# A nanobody interface with a halobacterial output domain

The starting design was a 121-residue nanobody that rested its CDR2 and CDR3 loops against a strand and a helix of a halobacterial output domain-containing protein from Haloarculaceae. All structures were computed rather than measured, so every effect on binding is a prediction.

Target sequence, possibly one domain of the protein: MHTAPDASSTTPDLSTTLEKTDSVAETVVRAVAAVEDDPIEALPPLTTAVDPDALAALFGSETVGHVSFTYYGHTVVVSSSDDIAVY

Starting nanobody: QVQLQESGGGLVQAGGSLRLSCTYSGQISSIKRMGWFRQAPGKERETVATIVLSYGLTQYADAVKGRFTISRDNAKDTVYLEMNSLKPEDTAVYYCASSSSVSNRGPWDNWGQGTQVTVSS

Structure prediction before any mutation:
Amino acid sequence: MHTAPDASSTTPDLSTTLEKTDSVAETVVRAVAAVEDDPIEALPPLTTAVDPDALAALFGSETVGHVSFTYYGHTVVVSSSDDIAVY
Amino acid sequence: QVQLQESGGGLVQAGGSLRLSCTYSGQISSIKRMGWFRQAPGKERETVATIVLSYGLTQYADAVKGRFTISRDNAKDTVYLEMNSLKPEDTAVYYCASSSSVSNRGPWDNWGQGTQVTVSS
């Protein structure tokens, strides 16, 4: 990696914390819909942007990490620490 | 303009619970996001929890995750902060704020006057 973003200057448009009862997929879709001010029905299925098995694996036993993908024109980062960020 | 009024603060023993309320009025259709903030003596004001009203999307500071819950009641134009397992370090003046932007980069446009929470050991 010969170019790295300046982490101190990168701020997501929206961050949300996953609740114990929340679906990761539903939360991502709602977060992007909120940022775009679009109805959820206007967004494509999340499976077009990310493998649901990758998201599920992130919350397996002692996993530490994140999954990053592009969805509806936004970079979405889902963290094992129960955070979702939409850039 | 939007008006915010906090209530529910008080003195509670460590391990106890409190629920704060923030009633909003005025041009409430402009509100996209609500938040709870706190400021302890000698410290900078910090974010505690936020909620995006359109889908109930919440965010919590690490120090309060699992202990505090932000929620809303649209019928009463009220946002709540339910605080459980309170610790002495939670002692602060708690402020409610509103924003016309869903973005984390957006300013917090309106602020309440604050309510004191004191947690004794």

Numbering is sequential along each chain and follows no antibody scheme. All mutations were in the nanobody.

Along the target's strand, Asp13 to Thr17, nanobody Asn104, Thr58 and framework Tyr60 made backbone hydrogen bonds, while Arg105 formed a salt bridge with target Asp13. Nanobody Tyr55 lay against target Arg30, Ala33, Ala34 and Ile40 on the helical face. Between strand and helix, nanobody Leu57 touched target Leu14, Arg30 and Ala31.

## The strand edge and helical face

Trial 1 put alanine in place of Ser103 and tyrosine in place of Asn104, in CDR3. Predicted affinity was severely compromised relative to the starting design. Asn104 had hydrogen-bonded to target Asp13 and Ser15, a setting that may not suit a bulky ring, but the variant had no reliable pose to inspect.

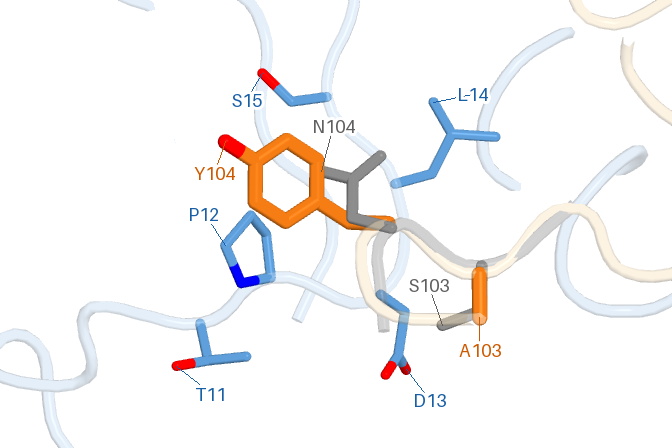
Alanine in place of Ser103 and tyrosine in place of Asn104 near target Asp13 and Ser15, with old side chains gray, new ones orange and target residues blue. In every panel, a dashed line is a polar contact in that particular model; the discussion ignores those that don't recur across predictions.

Trial 2 used valine in place of Leu57 in CDR2, which the model suggested would greatly diminish binding. No convincing complex emerged. The shorter, beta-branched valine probably could not reach across from target Leu14 to the helix.

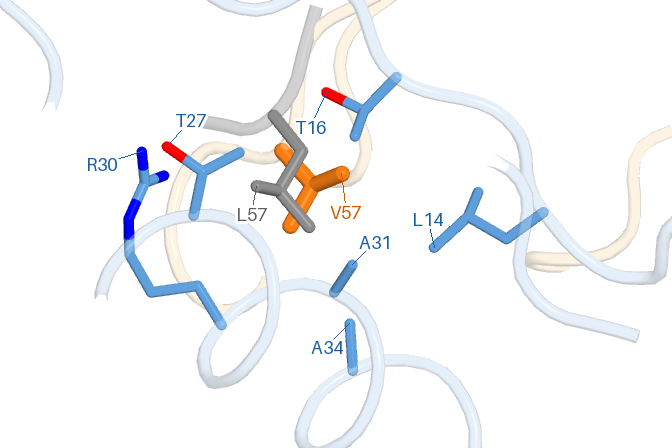
Valine in place of Leu57, near target Leu14, Arg30 and Ala31.

Trial 3 combined leucine in place of Tyr55 with leucine in place of Asn104. Modeled binding trailed far behind that of the current lead. The variant, which could not be placed reliably, gave up both a ring against the helix and a polar side chain beside the strand.

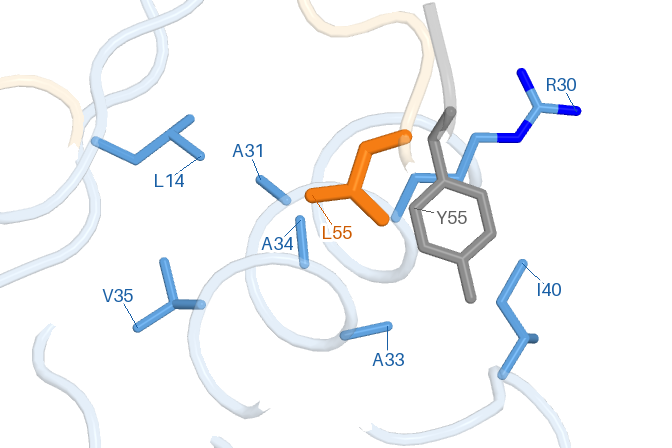
Leucine in place of Tyr55, overlaid on the earlier pose near target Arg30, Ala33 and Ile40.

With alanine in place of Val52 and isoleucine in place of Val102, computed affinity in trial 4 turned out lower. Ile102 settled against target Leu14 and Ala34, which valine had only grazed, but Ala52 lost hold of target Leu14. That loss may have outweighed the gain.

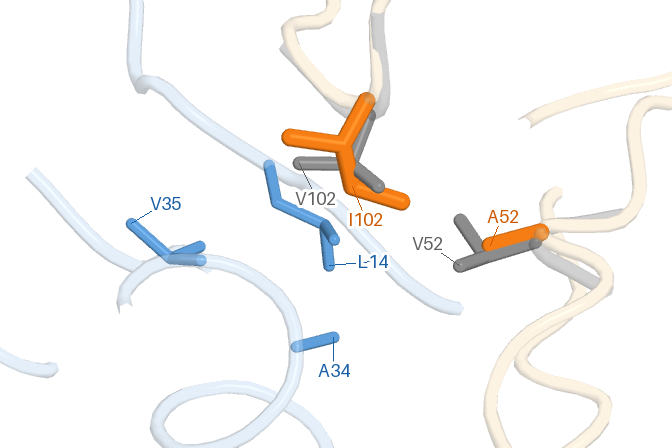
Alanine in place of Val52 and isoleucine in place of Val102, near target Leu14 and Ala34.

Trial 5 put tryptophan in place of Ser54 in CDR2, and predicted affinity was compromised. Serine had brushed target Ala34, whereas tryptophan found no lasting partner. Nanobody Leu57 also parted from target Leu14, so the large ring may have disturbed the loop.

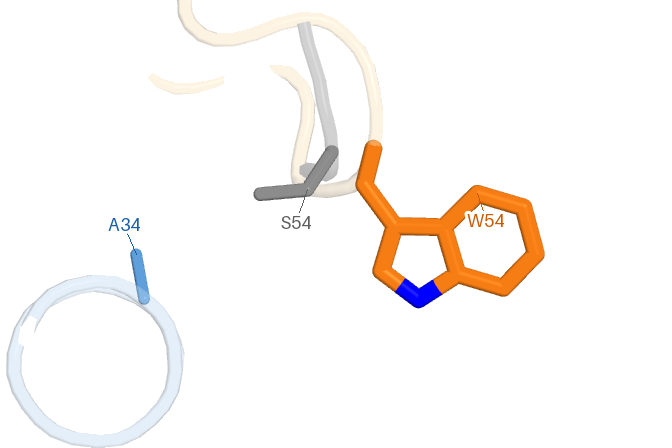
Tryptophan in place of Ser54, with target Ala34.

In trial 6, the model indicated that arginine in place of Leu57 with tyrosine in place of Asn104 would sharply diminish binding. No dependable pose was found. Charge may be unwelcome in leucine's largely nonpolar site, though Tyr104 could also have been responsible.

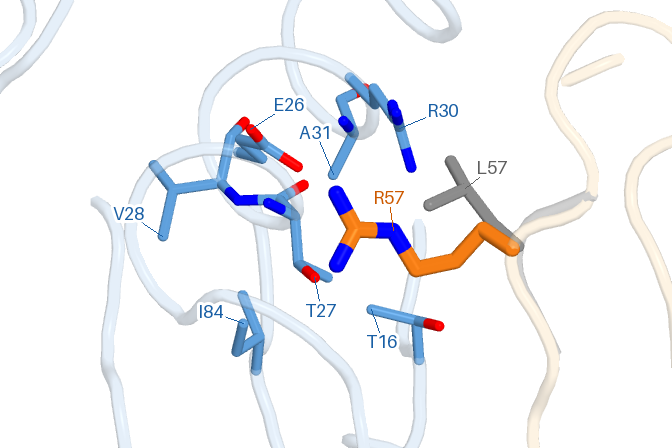
Arginine in place of Leu57, overlaid on the earlier pose near target Thr27, Arg30 and Ala31.

## The strand and its flanking loops

Trial 7 placed tyrosine in place of Arg105 in CDR3, and modeled binding trailed that of the current lead. The ring leaned on target Thr11 and Pro12, but the salt bridge to target Asp13 and the hydrogen bond to Thr11's backbone disappeared. Nanobody Leu57 again left target Leu14. The new packing apparently did not cover these losses.

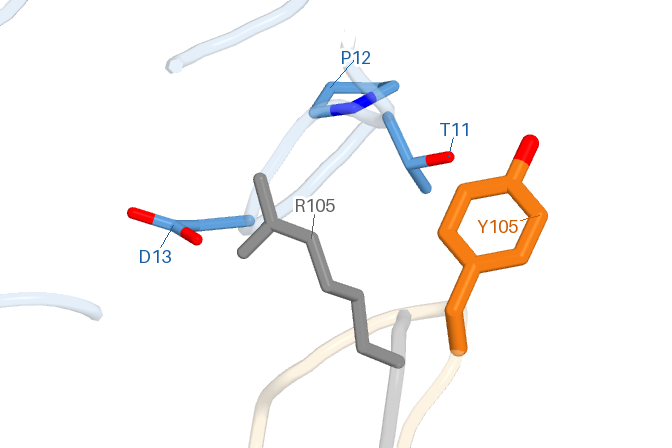
Tyrosine in place of Arg105, near target Thr11, Pro12 and Asp13.

In trial 8, with aspartate in place of Val102 and threonine in place of Arg105, predicted affinity came out far lower. The pose was unresolved. Removing a positive partner of target Asp13 while adding an acid nearby plausibly turned attraction into repulsion.

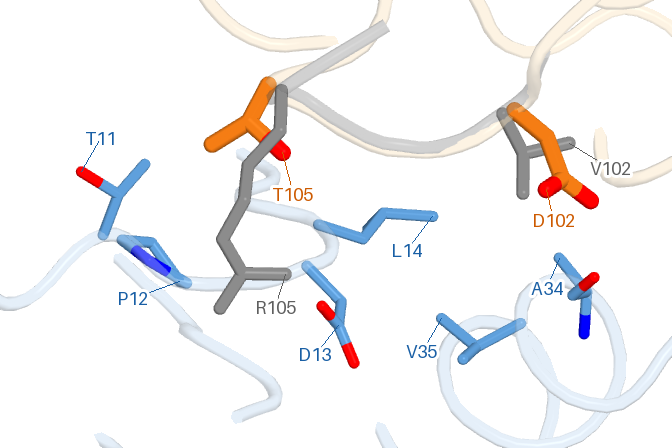
Aspartate in place of Val102 and threonine in place of Arg105, overlaid on the earlier pose near target Asp13 and Leu14.

Trial 9 paired phenylalanine in place of Leu57 with isoleucine in place of Thr58. Computed affinity was badly compromised, and no trustworthy pose remained. The ring may have crowded the helix, and isoleucine could not reproduce threonine's hydrogen bond to target Glu19.

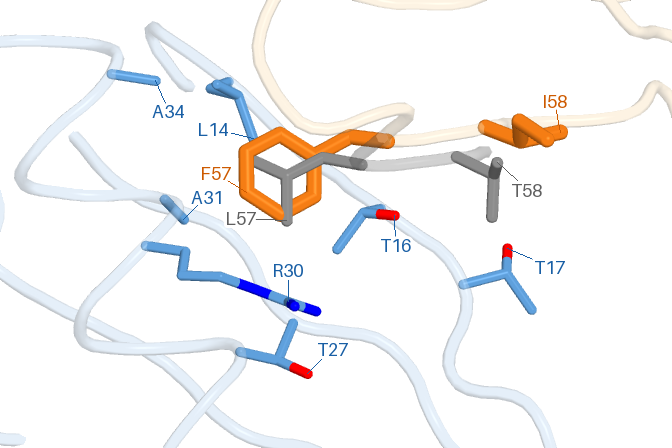
Phenylalanine in place of Leu57 and isoleucine in place of Thr58, near target Thr16, Thr17 and Arg30.

Trial 10, threonine in place of Leu57 with methionine in place of Val102, was expected to weaken binding greatly. The model could not settle on a complex. Threonine shares valine's short, branched shape and may have left the same gap, although methionine's part was not separated.

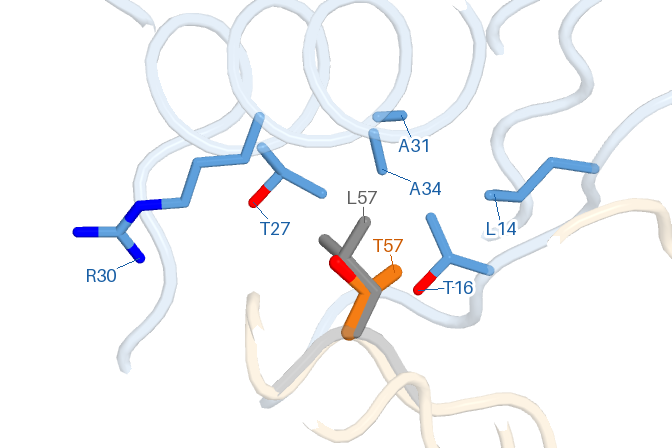
Threonine in place of Leu57, overlaid on the earlier pose near target Leu14, Arg30 and Ala31.

Trial 11 introduced valine in place of Thr58 and threonine in place of Val102. Predicted binding resembled that of the current lead, which remained the starting design. Val58 kept the backbone bonds to target Thr16 and Thr17 but lost the bond to Glu19, while Thr102 gained one to the backbone of target Ala34. These changes may have been minor or may have canceled.

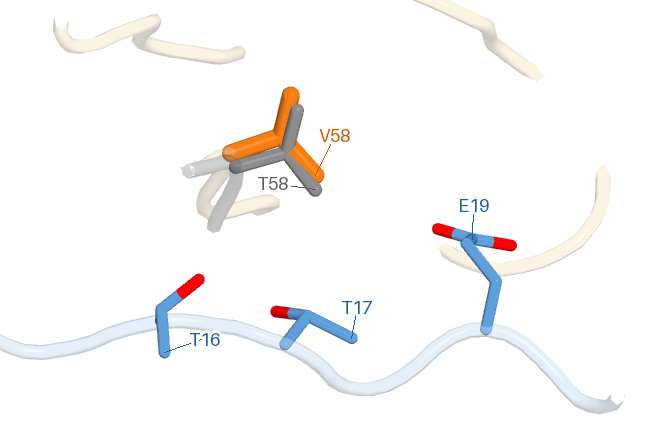
Valine in place of Thr58, near target Thr16, Thr17 and Glu19.

## CDR3 and the helix end

With phenylalanine in place of Ser103 in trial 12, computed affinity turned out higher, and this variant became the current lead. Serine had scarcely reached target Asp13, whereas the ring lay against both Asp13 and Val35, probably burying more surface. Nanobody Asn104 gained a hydrogen bond to the backbone of target Ser15, while Arg105 lost its bond to that of target Thr11.

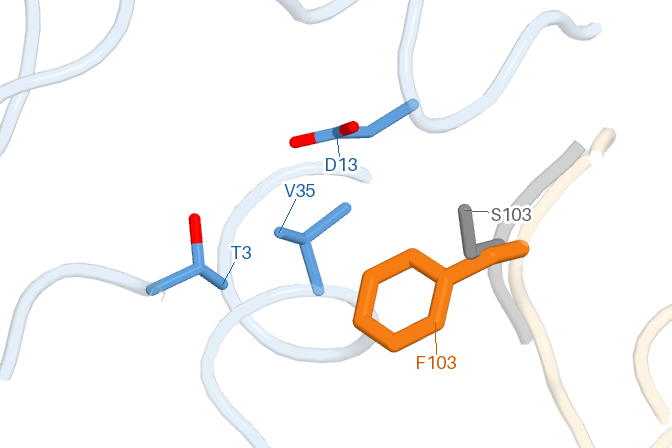
Phenylalanine in place of Ser103, near target Asp13 and Val35.

Trial 13 added asparagine in place of Gln59 and aspartate in place of Asn104. Predicted affinity improved, and both mutations were carried forward. Glutamine had rested on target Ser15, and the shorter Asn59 also touched target Thr16 and hydrogen-bonded to Thr17. Asp104 lost a bond to target Pro12 but kept those to Asp13 and Ser15, adding packing against Ser15. Either mutation could have tightened the fit along the strand.

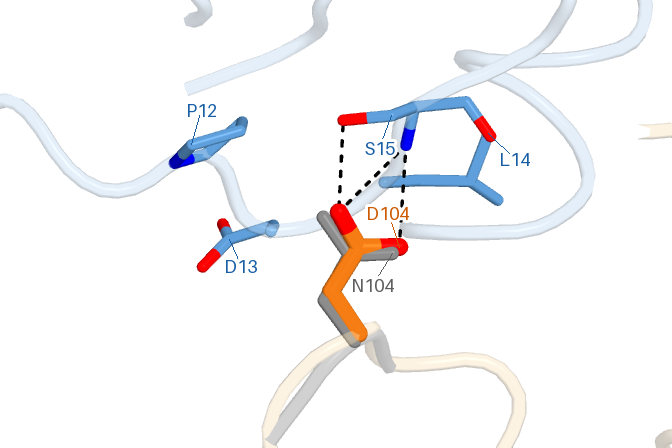
Aspartate in place of Asn104, near target Asp13, Leu14 and Ser15.

In trial 14, the model suggested that threonine in place of Lys32 in CDR1 with valine in place of Tyr55 would greatly diminish binding. Thr32 lost a faint contact with target Asp37, and Val55 only skimmed the helix that tyrosine had covered. The nanobody shifted, separating its Leu57 from target Leu14 and its Phe103 from target Val35. The tyrosine ring may therefore have steadied the whole pose.

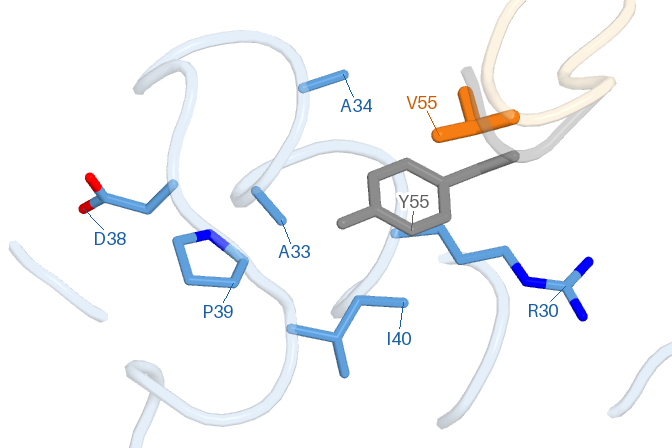
Valine in place of Tyr55, near target Arg30, Ala34 and Ile40.

Trial 15 put arginine in place of Phe103 and serine in place of Asp104. Modeled binding fell far short of the current lead's. Arg103 formed a salt bridge with target Asp13 and bonded to Val35's backbone, but the ring's packing was gone, as was aspartate's along the strand. New polar contacts seemed a poor substitute for that close fit.

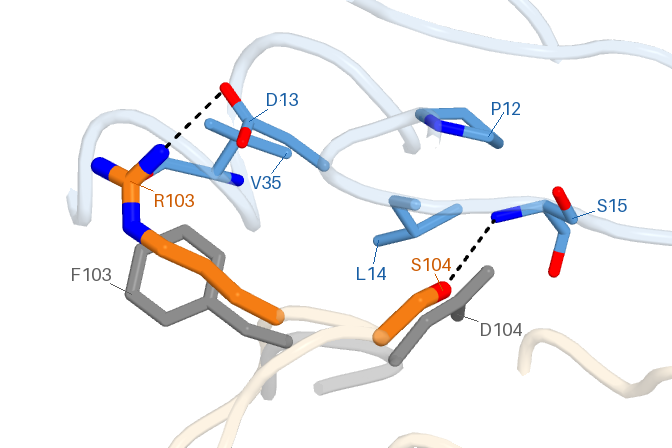
Arginine in place of Phe103 and serine in place of Asp104, near target Asp13, Ser15 and Val35.

## Side chains along the strand

With glutamine in place of Thr58 in trial 16, predicted affinity was essentially unchanged, and threonine stayed. The backbone bonds persisted, packing replaced the hydrogen bond to target Glu19, and nanobody Tyr55 bonded to the backbone of target Asp38. Position 58 appeared to work mainly through its backbone.

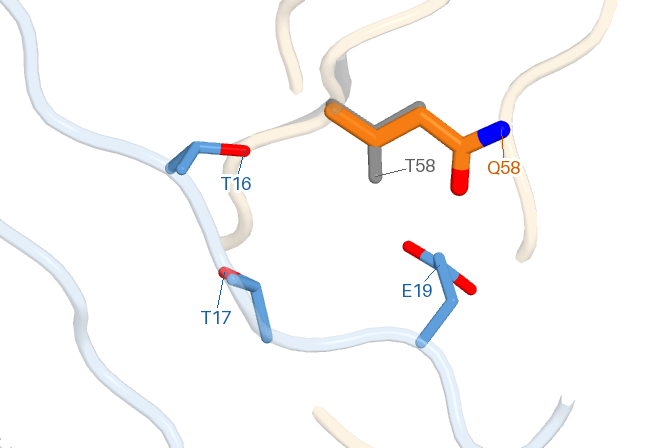
Glutamine in place of Thr58, near target Thr16, Thr17 and Glu19.

Trial 17, glutamate in place of Asp104, left computed affinity about the same and was not kept. The longer acid preserved the hydrogen bonds to target Asp13 and Ser15, which may explain the tolerance. It also reached target Thr11, while nanobody Phe103 slipped off target Val35.

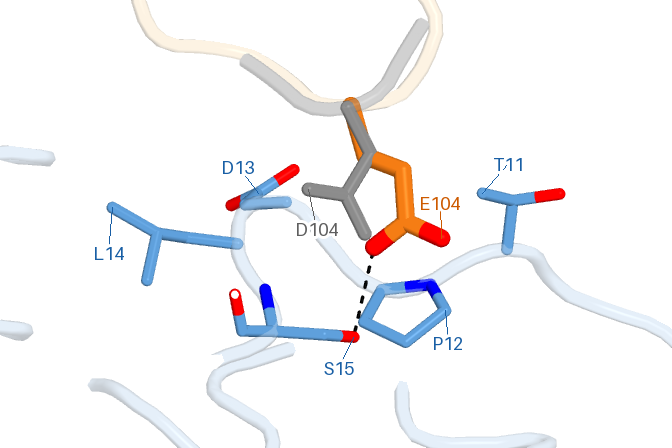
Glutamate in place of Asp104, near target Thr11, Asp13 and Ser15.

Trial 18 combined phenylalanine in place of Val52 with alanine in place of Thr58, which was expected to diminish binding steeply. Phe52 pressed on target Leu14, and Ala58 kept its backbone bonds but lost target Glu19. Nanobody Val102 took over from Phe103 against target Val35, while Lys32 and Tyr55 gained polar contacts with target Asp37 and Asp38. Crowding was possible, but the contacts did not explain so large a drop.

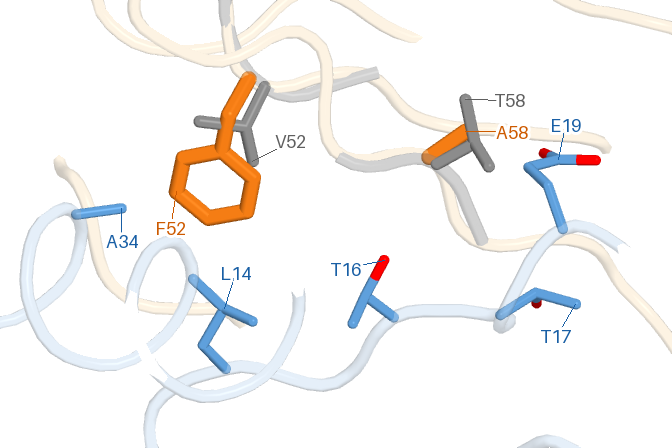
Phenylalanine in place of Val52 and alanine in place of Thr58, near target Leu14 and Glu19.

Trial 19 used isoleucine in place of Val52 and aspartate in place of Asn59. Predicted binding surpassed that of the current lead, and both were kept. Ile52 rested on target Leu14, which valine by then only grazed. Asp59 added a hydrogen bond to the backbone of target Thr17, despite sitting near the like charge of target Asp83. Nanobody Tyr55 also bonded to the backbones of target Ala33 and Asp38. Neither mutation was tested alone.

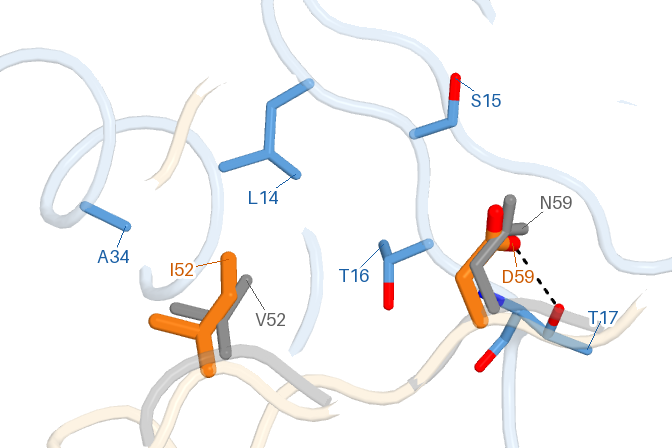
Isoleucine in place of Val52 and aspartate in place of Asn59, near target Leu14 and Thr17.

## The whole interface

The best design came from trial 19 and carried Ile52, Asp59, Phe103 and Asp104. Its predicted binding was far better than the starting design's.

Final nanobody: QVQLQESGGGLVQAGGSLRLSCTYSGQISSIKRMGWFRQAPGKERETVATIILSYGLTDYADAVKGRFTISRDNAKDTVYLEMNSLKPEDTAVYYCASSSSVFDRGPWDNWGQGTQVTVSS

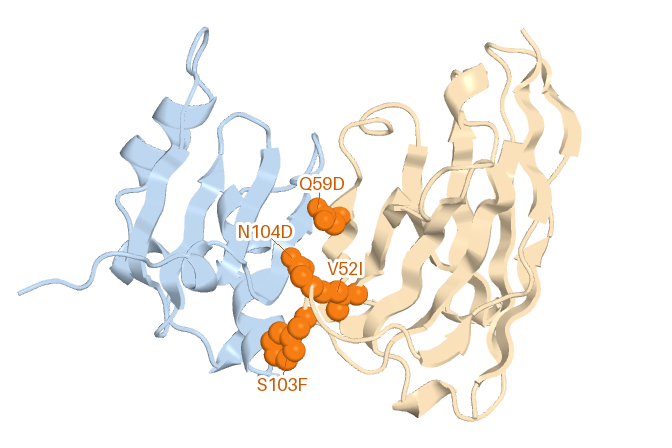
The final complex, with the target pale blue, the nanobody pale orange and side chains that differ from the start as orange spheres.

The predictions favored a binder that hydrogen-bonded along the target's strand while covering the neighboring helix. On the helical side, that meant an aromatic ring at nanobody position 55 and leucine at 57, where even valine was very costly. Phenylalanine at 103, spanning target Asp13 and Val35, was the only mutation to give a predicted gain on its own.

Along the strand, the models favored an acid at nanobody position 104, arginine at 105, a short polar side chain at 59 and a medium aliphatic one at 52, though the evidence for 52, 59 and 104 came mostly from paired mutations. Position 58 tolerated valine or glutamine with its backbone bonds intact. The predictions argued against replacing Leu57, or putting tryptophan at 54 or tyrosine at 105. Less certainly, they disfavored a smaller residue at 55, alanine or phenylalanine at 52, an acid at 102, bulky hydrophobic residues at 104, and trading CDR3's close packing for a salt bridge.